# Shaping a nanobody against an anti-sigma regulatory factor

The target is an anti-sigma regulatory factor from Cyanophyceae, the cyanobacteria, and the binder is a 112-residue nanobody.

Target sequence: MPKHYHLSVNSDLNNLPKVLDWFQQLHPTRVAEQEWLECQIALAEGFTNAVSHAHQSLPPTTPIQLELGIELDHVEIRIWDQGPTFDLRQYLQHHPTFPSQDMGGGRGLLLINRIADNVQYRRIDNCQNCLSIVKYLSLNEPIH

Starting nanobody: EVQLVESGGGLVQAGGSLRLSCVASGISIENNWLAWYRQPPGNERDWVATIFLDYTNYADSVKGRFTVSRDNAKNTLYLQMNSLEPEDTATYYCWDLDDDIWGQGTLVTVSS

The predicted pose of the binder on its target:
């Protein structure tokens, strides 16, 4: 059965453990630990991007809205920020899949793109951006 | 040259402890997602533990017995394994998920 969850947190990296614990508590037993870890990594990097880049010039009290959709065959993570517009597709086209360690911010977005099946960043209502991360789940039994 | 090298494996009696090390060279592990996996004889690799910054997470089978940590100054990932059971017998691997690099593994054998 589809399940949908929501968490609102302030734009503060000190909230990262809360975000990750929230996600871990929602782990359905039918989803393999490795697949759930990959989704959790994507969430962490997306949250960090929202705090450190999208909200760079905003107060730390500016909320970040997190949504998690768990379907039969995929997980969707949505991360809402109030930052300026950013062209994720262009960014990914101009950067390597495995960026050098010297690269500053934005390495997390490249990691998300490597592990997720679909990644989109869209401007909504002229005041919000939504990072949408989709990861398809394996149809194989968990005894692998 | 970029590599991860595990060490600290060996033979230990059930109930014993071991500490594994994974030394990275040619890359920095600071700010990377790092994991320990293990491969029991004749089986696939299973996730054991993950560390990112101050966040740690563990497979249910090792929670409370194993502790993952790192020392950024030594560029080294650790796995402290306590209350070892024969089911913990495996080759243990470290993985840098950001760079997609695996170590060669270190064998842990837990005797009953």
């Amino acid at each position: 059965m589809p399940k949908h969850y929501h968490l609102s947190v302030n734009s503060d990296l000190n909230n990262l453990p809360k975000v990750l614990d929230w996600f871990q508590q929602l782990h359905p037993t039918r989803v393999a630990e490795q697949e759930w870890l990959e989704c959790q990594i994507a969430l962490a990097e997306g949250f960090t991007n929202a705090v450190s880049h999208a909200h760079q010039s905003l107060p730390p009290t500016t909320p970040i809205q997190l949504e998690l959709g768990i379907e039969l065959d995929h997980v969707e993570i949505r991360i809402w920020d109030q930052g300026p517009t950013f062209d994720l597709r262009q960014y990914l086209q101009h950067h390597p899949t495995f960026p050098s360690q010297d690269m500053g911010g934005g390495r997390g977005l490249l990691l998300i793109n490597r592990i997720a099946d679909n990644v989109q960043y869209r401007r909504i209502d002229n005041c919000q951006n939504c990072l949408s991360i989709v990861k398809y789940l394996s149809l194989n039994e968990p005894i692998h | 040259e970029v590599q991860l090298v595990e060490s600290g494996g060996g033979l230990v009696q059930a109930g014993g402890s071991l500490r594994l090390s994974c030394v990275a060279s040619g890359i920095s592990i600071e700010n990377n997602w790092l994991a320990w996996y293990r491969q029991p004889p004749g089986n696939e690799r299973d996730w054991v533990a993950t560390i990112f910054l101050d966040y740690t997470n563990y497979a249910d089978s090792v929670k409370g017995r194993f502790t993952v940590s790192r020392d950024n100054a030594k560029n080294t990932l650790y796995l402290q394994m306590n209350s070892l059971e024969p089911e913990d017998t495996a080759t243990y691997y470290c993985w840098d998920l950001d760079d997609d690099i695996w170590g060669q593994g270190t064998l842990v054998t837990v005797s009953s």

The target site is mostly helical. It mixes hydrophobic residues (Leu16, Leu20, Ile41, Leu111) with polar and charged ones (Gln40, Glu45, Arg107, Arg114), and includes a loop stretch from Phe98 to Gln101.

All structures and effects on binding described here are computed predictions, not laboratory measurements. Mutations are always in the binder, and numbering runs sequentially along each chain, not by an antibody scheme.

## Asn32Asp + Leu97Pro

Binder Asn32, in CDR1, grazes target Gln101 and Arg107, while Leu97, in CDR3, makes a backbone hydrogen bond to target Arg114. The predicted outcome of changing both is better binding, and the pair is kept.

Asp32 forms a salt bridge with Arg107 and a hydrogen bond to Gln101. Pro97 retains the backbone bond and rests against target Ile41. Charge pairing and a stiffer loop could each contribute.

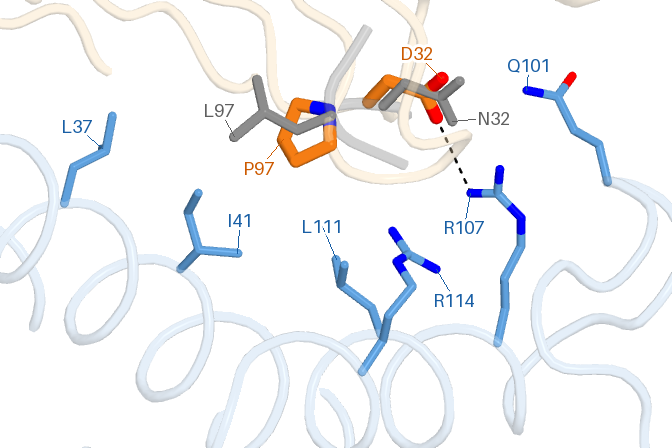
Asn32Asp + Leu97Pro near target Ile41, Gln101, Arg107 and Arg114, with old side chains gray, new ones orange and target residues blue. The close-ups each come from a single predicted structure, whose polar contacts are dashed; only those that persist from model to model count as bonds in the text.

## Asn31Asp + Asp99Tyr

Binder Asn31, in CDR1, has no stable partner, while Asp99, in CDR3, forms a salt bridge with target Arg107. This variant is predicted to leave the binder better able to bind, and it becomes the best design so far.

Tyr99 lies against target Pro99 and hydrogen-bonds to Arg107, which Asp31 just reaches. Ring packing may repay the lost salt bridge, though neither mutation is tested alone.

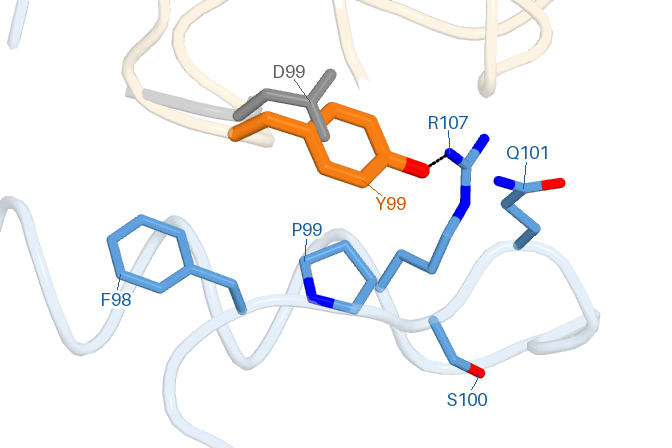
Asp99Tyr beside target Pro99 and Arg107.

## Leu53Tyr + Tyr55Asn

In CDR2, Leu53 contacts target Leu16, while Tyr55 covers target Pro17, Leu20 and Gln40 and hydrogen-bonds to the last. Predicted affinity is severely compromised, and the pair is dropped.

No reliable bound arrangement emerges. Losing the well-connected ring at 55 is a plausible cause, but there are no new contacts to check.

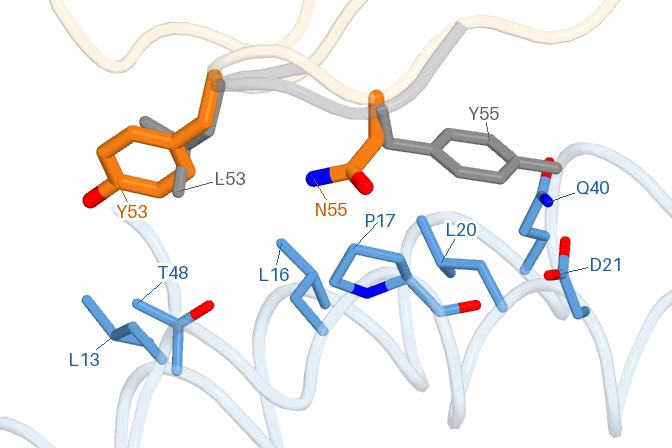
Leu53Tyr + Tyr55Asn with target Leu16, Pro17, Leu20 and Gln40.

## Tyr99Phe

Binder Tyr99 touches target Pro99 and hydrogen-bonds to target Arg107. Without its hydroxyl, the variant is expected to bind about as well as the best design so far, so tyrosine stays.

Phe99 keeps the proline contact but loses the bond, suggesting that the ring matters more than the hydroxyl.

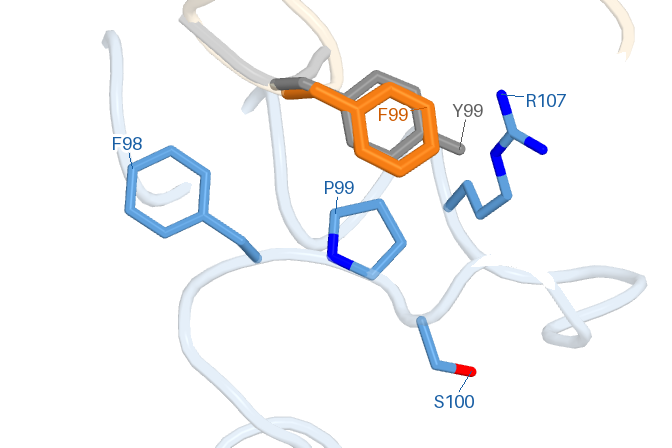
Tyr99Phe beside target Pro99 and Arg107.

## Pro97Trp

Binder Pro97, whose backbone bonds to target Arg114, becomes tryptophan. The computed outcome for binding is a steep decline, and proline stays.

The complex cannot be modelled with confidence. The bulky indole may not fit, or CDR3 may lose a useful shape.

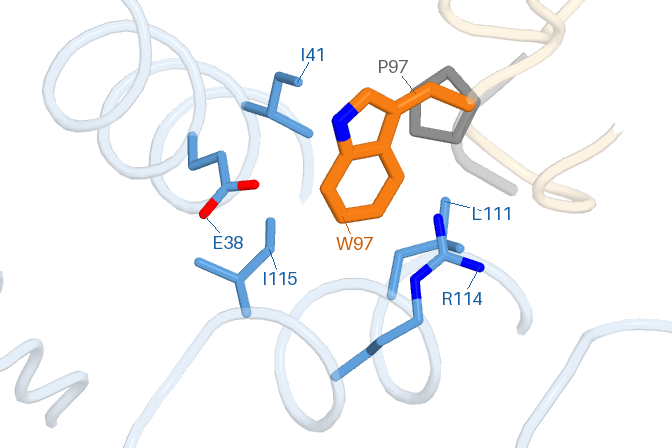
Pro97Trp with target Ile41, Leu111 and Arg114.

## Ile27Leu + Phe52Ile

Ile27, in CDR1, brushes target Gln101, while Phe52, in CDR2, sits against target Leu16, Ala44 and Glu45. The variant is predicted to be less able to bind and is set aside.

Leu27 has no lasting contact, and Ile52 only skims target Leu16 and Leu20. A smaller, branched side chain probably fills this space less well than a ring, although Leu27 may share the cost.

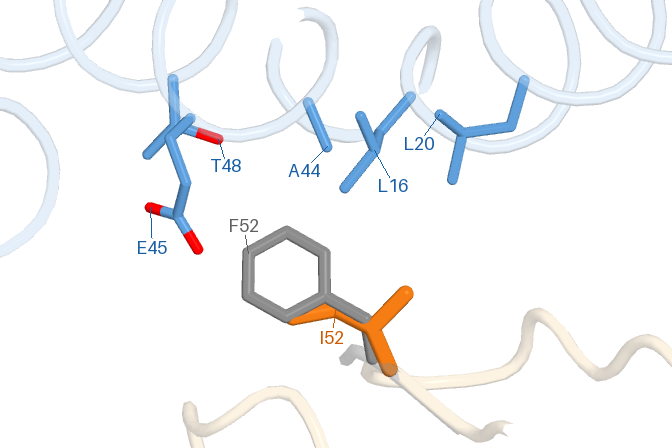
Phe52Ile among target Leu16, Leu20, Ala44 and Glu45.

## Ser28Gln + Asp100Ile

Ser28, in CDR1, lightly touches target Arg107, and Asp100, in CDR3, leans on target Phe98. Modelled affinity is compromised, so neither mutation is kept.

Gln28 finds no steady partner, while Ile100 still meets Phe98. These small contact changes do not clearly explain the decline.

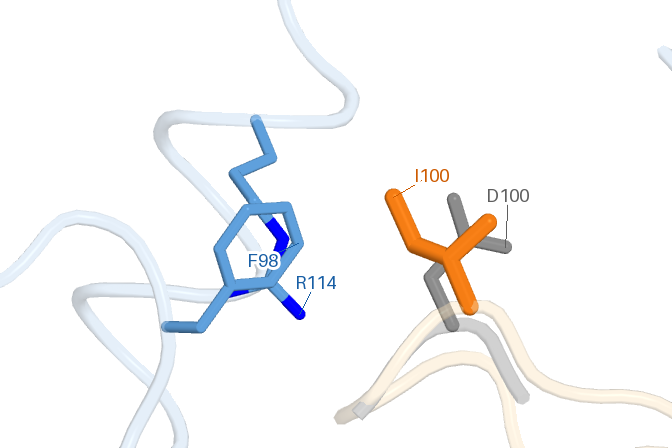
Asp100Ile near target Phe98 and Arg114.

## Tyr55Ile

Binder Tyr55, which spans target Pro17, Leu20 and Gln40, now changes alone. The variant is expected to bind far less tightly than the best design so far and is discarded.

Ile55 reaches target Leu16, Pro17 and Leu20 but loses both the packing and the hydrogen bond with Gln40. Hydrophobic contact alone apparently cannot replace a long ring with a polar tip.

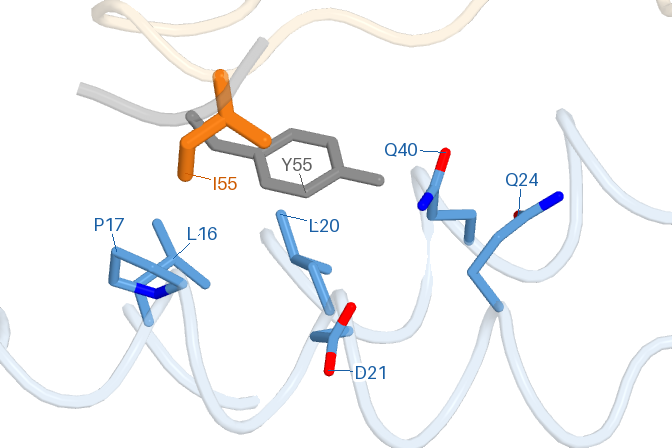
Tyr55Ile among target Leu16, Pro17, Leu20 and Gln40.

## Ser28Tyr + Phe52Tyr

Tyrosines replace binder Ser28, at the edge of target Arg107, and binder Phe52, against target Leu16, Ala44 and Glu45. The predicted outcome is a decline in binding, and the pair is dropped.

Tyr28 makes no stable contact, and Tyr52 keeps Leu16 and Ala44 but loses Glu45. Binder Leu53 and Trp95 also lose their packing, so either mutation may unsettle the fit.

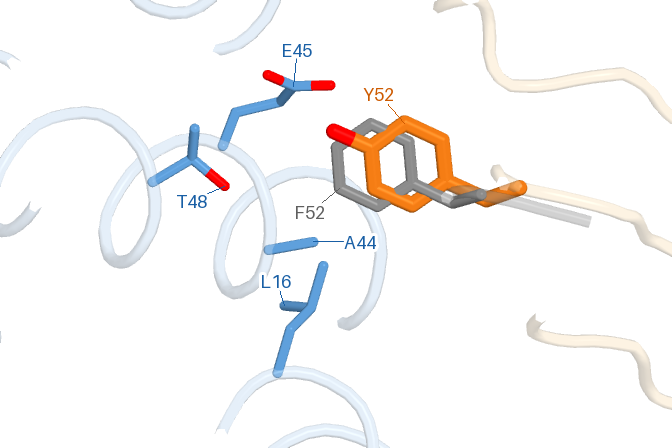
Phe52Tyr among target Leu16, Ala44, Glu45 and Thr48.

## Trp95Gln + Asp98His

In CDR3, Trp95 rests on target Ile41. Binder Asp98 makes a backbone bond to target Arg114 but lies near the like charge of target Glu45. The variant is predicted to be less able to bind and is not kept.

His98 hydrogen-bonds to Glu45 and contacts target Arg107 and Leu111, whereas Gln95 loses hold of the target. Losing the tryptophan's packing may outweigh the histidine's new contacts.

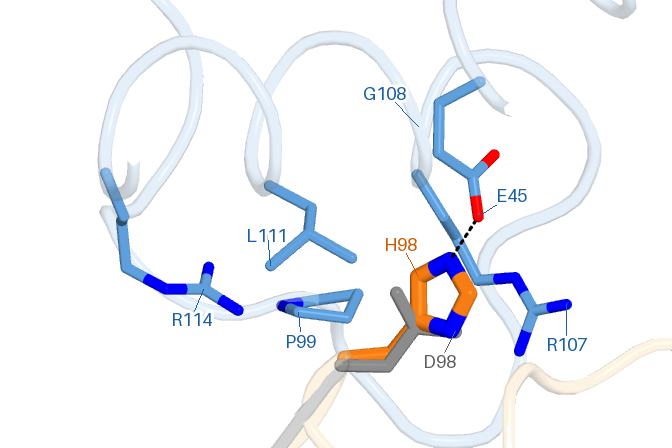
Asp98His near target Glu45, Arg107, Leu111 and Arg114.

## Asp98His

Binder Asp98, close to target Glu45 and bonded to target Arg114, now changes with Trp95 intact. Predicted affinity is improved, and His98 is carried forward.

Histidine keeps the backbone bond, hydrogen-bonds to Glu45 and meets target Leu111. Trading charge repulsion for a polar partnership likely helps. The result also points to Trp95Gln as the liability in the previous pair.

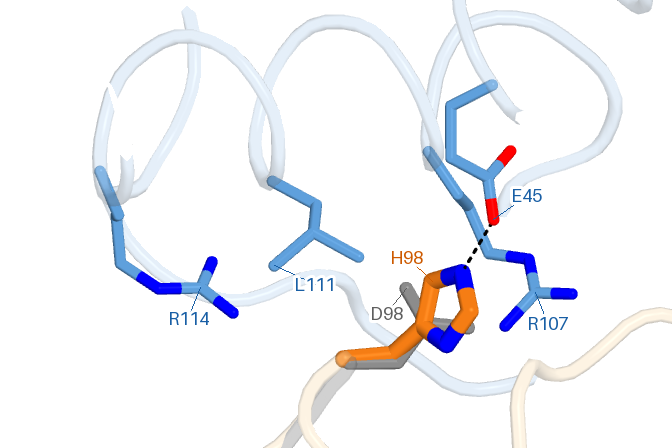
Asp98His beside target Glu45, Leu111 and Arg114.

## Leu53Tyr + Asn57Asp

In CDR2, Leu53 contacts target Leu16, and Asn57 grazes target Gln24. The variant is expected to bind more tightly than the best design so far and takes its place.

Tyr53 spans target Leu13 and Leu16, while Asp57 remains marginal. Wider hydrophobic coverage is the likelier explanation, though it is not isolated. Since Tyr53 is tolerated here, Tyr55Asn probably drove the earlier decline.

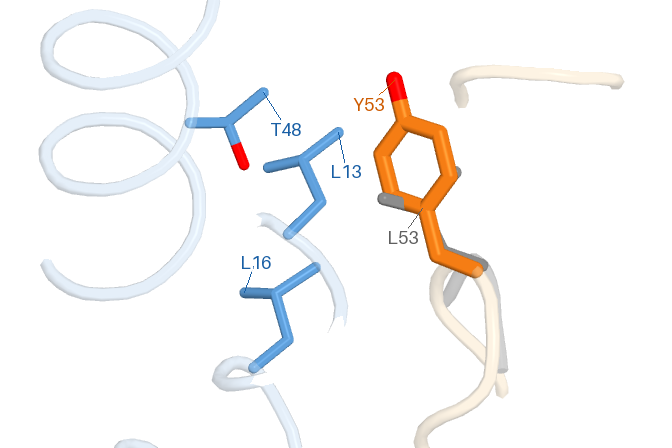
Leu53Tyr beside target Leu13, Leu16 and Thr48.

## Tyr55Met + Pro97Ile

Binder Tyr55 engages target Pro17, Leu20 and Gln40, while binder Pro97 now touches target Leu111 as well as Arg114. Changing both brings a large predicted decline in binding, and neither mutation is kept.

Ile97 preserves its contacts and adds target Ile41. Met55 finds hydrophobic partners but misses Gln40, as isoleucine did, which may account for much of the loss.

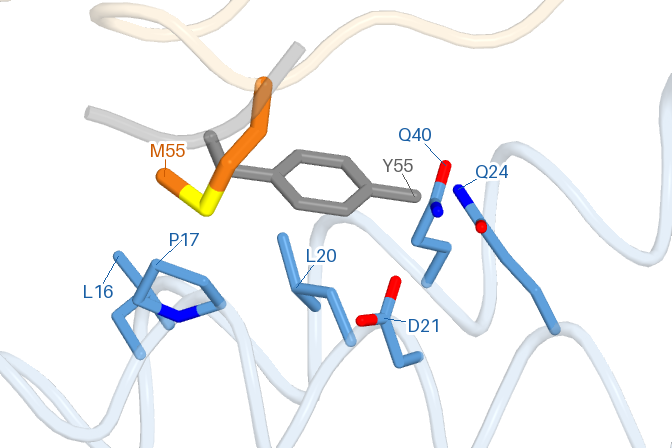
Tyr55Met among target Leu16, Pro17, Leu20 and Gln40.

## Tyr55Ala + Tyr99Asp

Two binder rings are removed: Tyr55 from target Pro17, Leu20 and Gln40, and Tyr99 from target Pro99 and Arg107. This is predicted to leave the binder far less able to bind, so both tyrosines stay.

Ala55 reaches only Pro17, and Asp99 merely skims target Phe98 and Arg107. Packing and hydrogen bonds disappear in two regions, and both losses probably count.

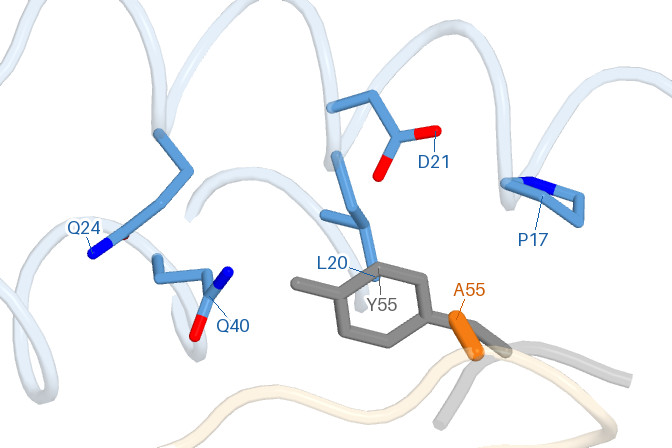
Tyr55Ala near target Pro17, Leu20 and Gln40.

## Phe52Tyr + Asp54Gly

In CDR2, Phe52 contacts target Leu16, Ala44 and Glu45, while Asp54 brushes target Asn14 and Pro17. Computed affinity is essentially unaltered, and the pair is not adopted.

Tyr52 keeps its packing and hydrogen-bonds to target Glu45 and Thr48, while Gly54 just reaches Pro17. Binder Tyr99 loses its bond to target Arg107. That loss, or the cost of stripping water from a hydroxyl, may cancel the gains.

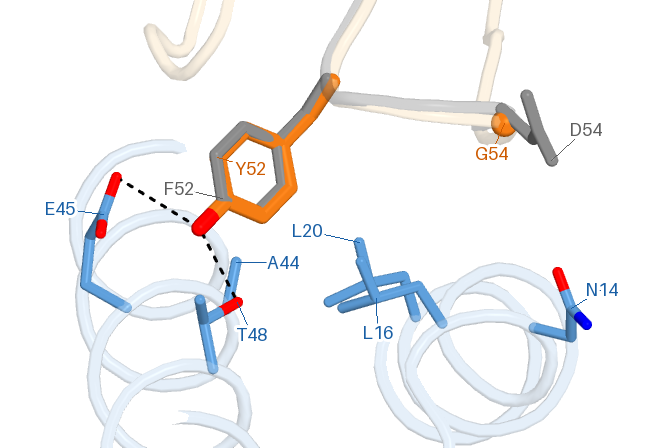
Phe52Tyr + Asp54Gly near target Asn14, Leu16, Glu45 and Thr48.

## Tyr53Ile + Tyr55Asn

Binder Tyr53 covers target Leu13 and Leu16, and binder Tyr55 covers target Pro17, Leu20 and Gln40. The variant is expected to bind much less tightly than the best design so far and is dropped.

Ile53 hardly reaches Leu16. Asn55 contacts Leu16, Pro17 and Leu20 but not Gln40, suggesting that polarity is insufficient without tyrosine's reach.

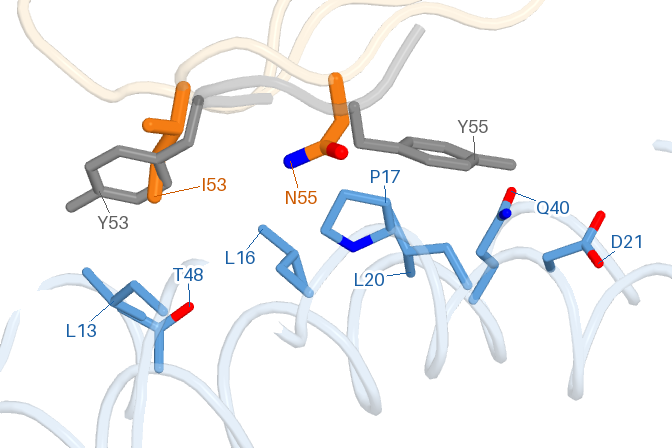
Tyr53Ile + Tyr55Asn among target Leu13, Leu16, Leu20 and Gln40.

## Trp33Val + Tyr99Gln

Trp33, in CDR1, lies across target Gln40, Ile41 and Ala44, while binder Tyr99 engages target Pro99 and Arg107. The predicted outcome for binding is a sharp decline, and the pair is discarded.

Val33 retains only Ile41, and Gln99 hydrogen-bonds to the backbone of Pro99. Binder Tyr55 also loses its bond to Gln40, hinting that Trp33 supports its neighbors, though the two mutations cannot be separated.

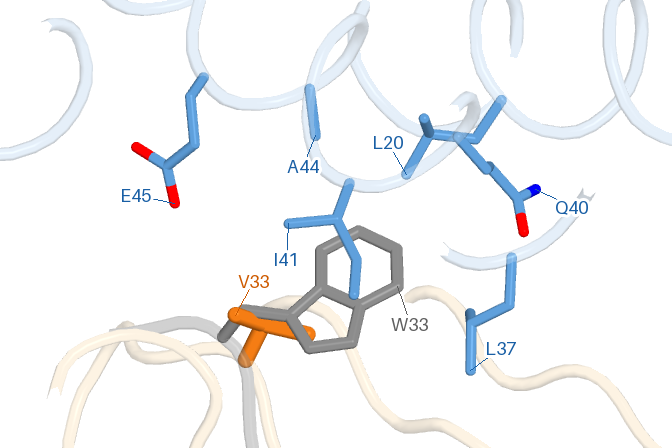
Trp33Val beside target Gln40, Ile41 and Ala44.

## The resulting design

The best design overall carries Asn31Asp + Asn32Asp + Leu53Tyr + Asn57Asp + Leu97Pro + Asp98His + Asp99Tyr. It is predicted to bind far better than the starting nanobody, with a confidently modelled interface.

Final sequence: EVQLVESGGGLVQAGGSLRLSCVASGISIEDDWLAWYRQPPGNERDWVATIFYDYTDYADSVKGRFTVSRDNAKNTLYLQMNSLEPEDTATYYCWDPHYDIWGQGTLVTVSS

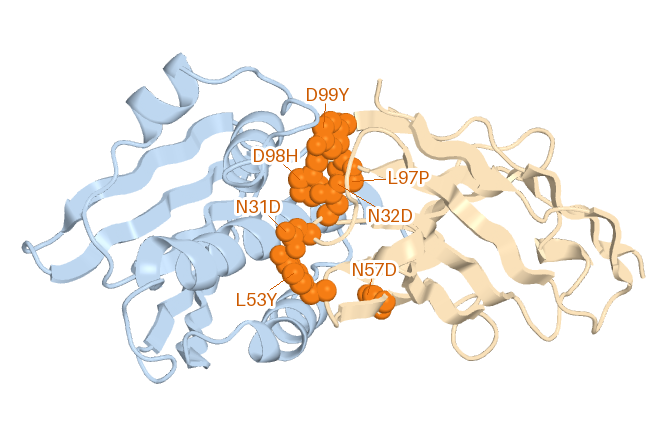
The final complex, with the target pale blue, the binder pale orange and side chains that differ from the start as orange spheres.

## What this target wants from a binder

The predictions favor aromatic side chains against the target's helices. The clearest case is binder Tyr55, which covers target Pro17 and Leu20 while bonding to Gln40; every variant replacing it fares far worse. Paired mutations also support rings at binder positions 33 and 95, around target Ile41, and at 52 and 53, around target Leu16.

Near the charged residues, the favored design places binder Asp32 opposite target Arg107, and binder His98 opposite target Glu45. It has a compact proline at binder position 97, with a backbone bond to target Arg114, and a ring at 99 against the target loop, where tyrosine and phenylalanine serve about equally.

The predictions argue against replacing the interface rings with smaller side chains, putting tryptophan at 97, or leaving an acid at 98 beside target Glu45.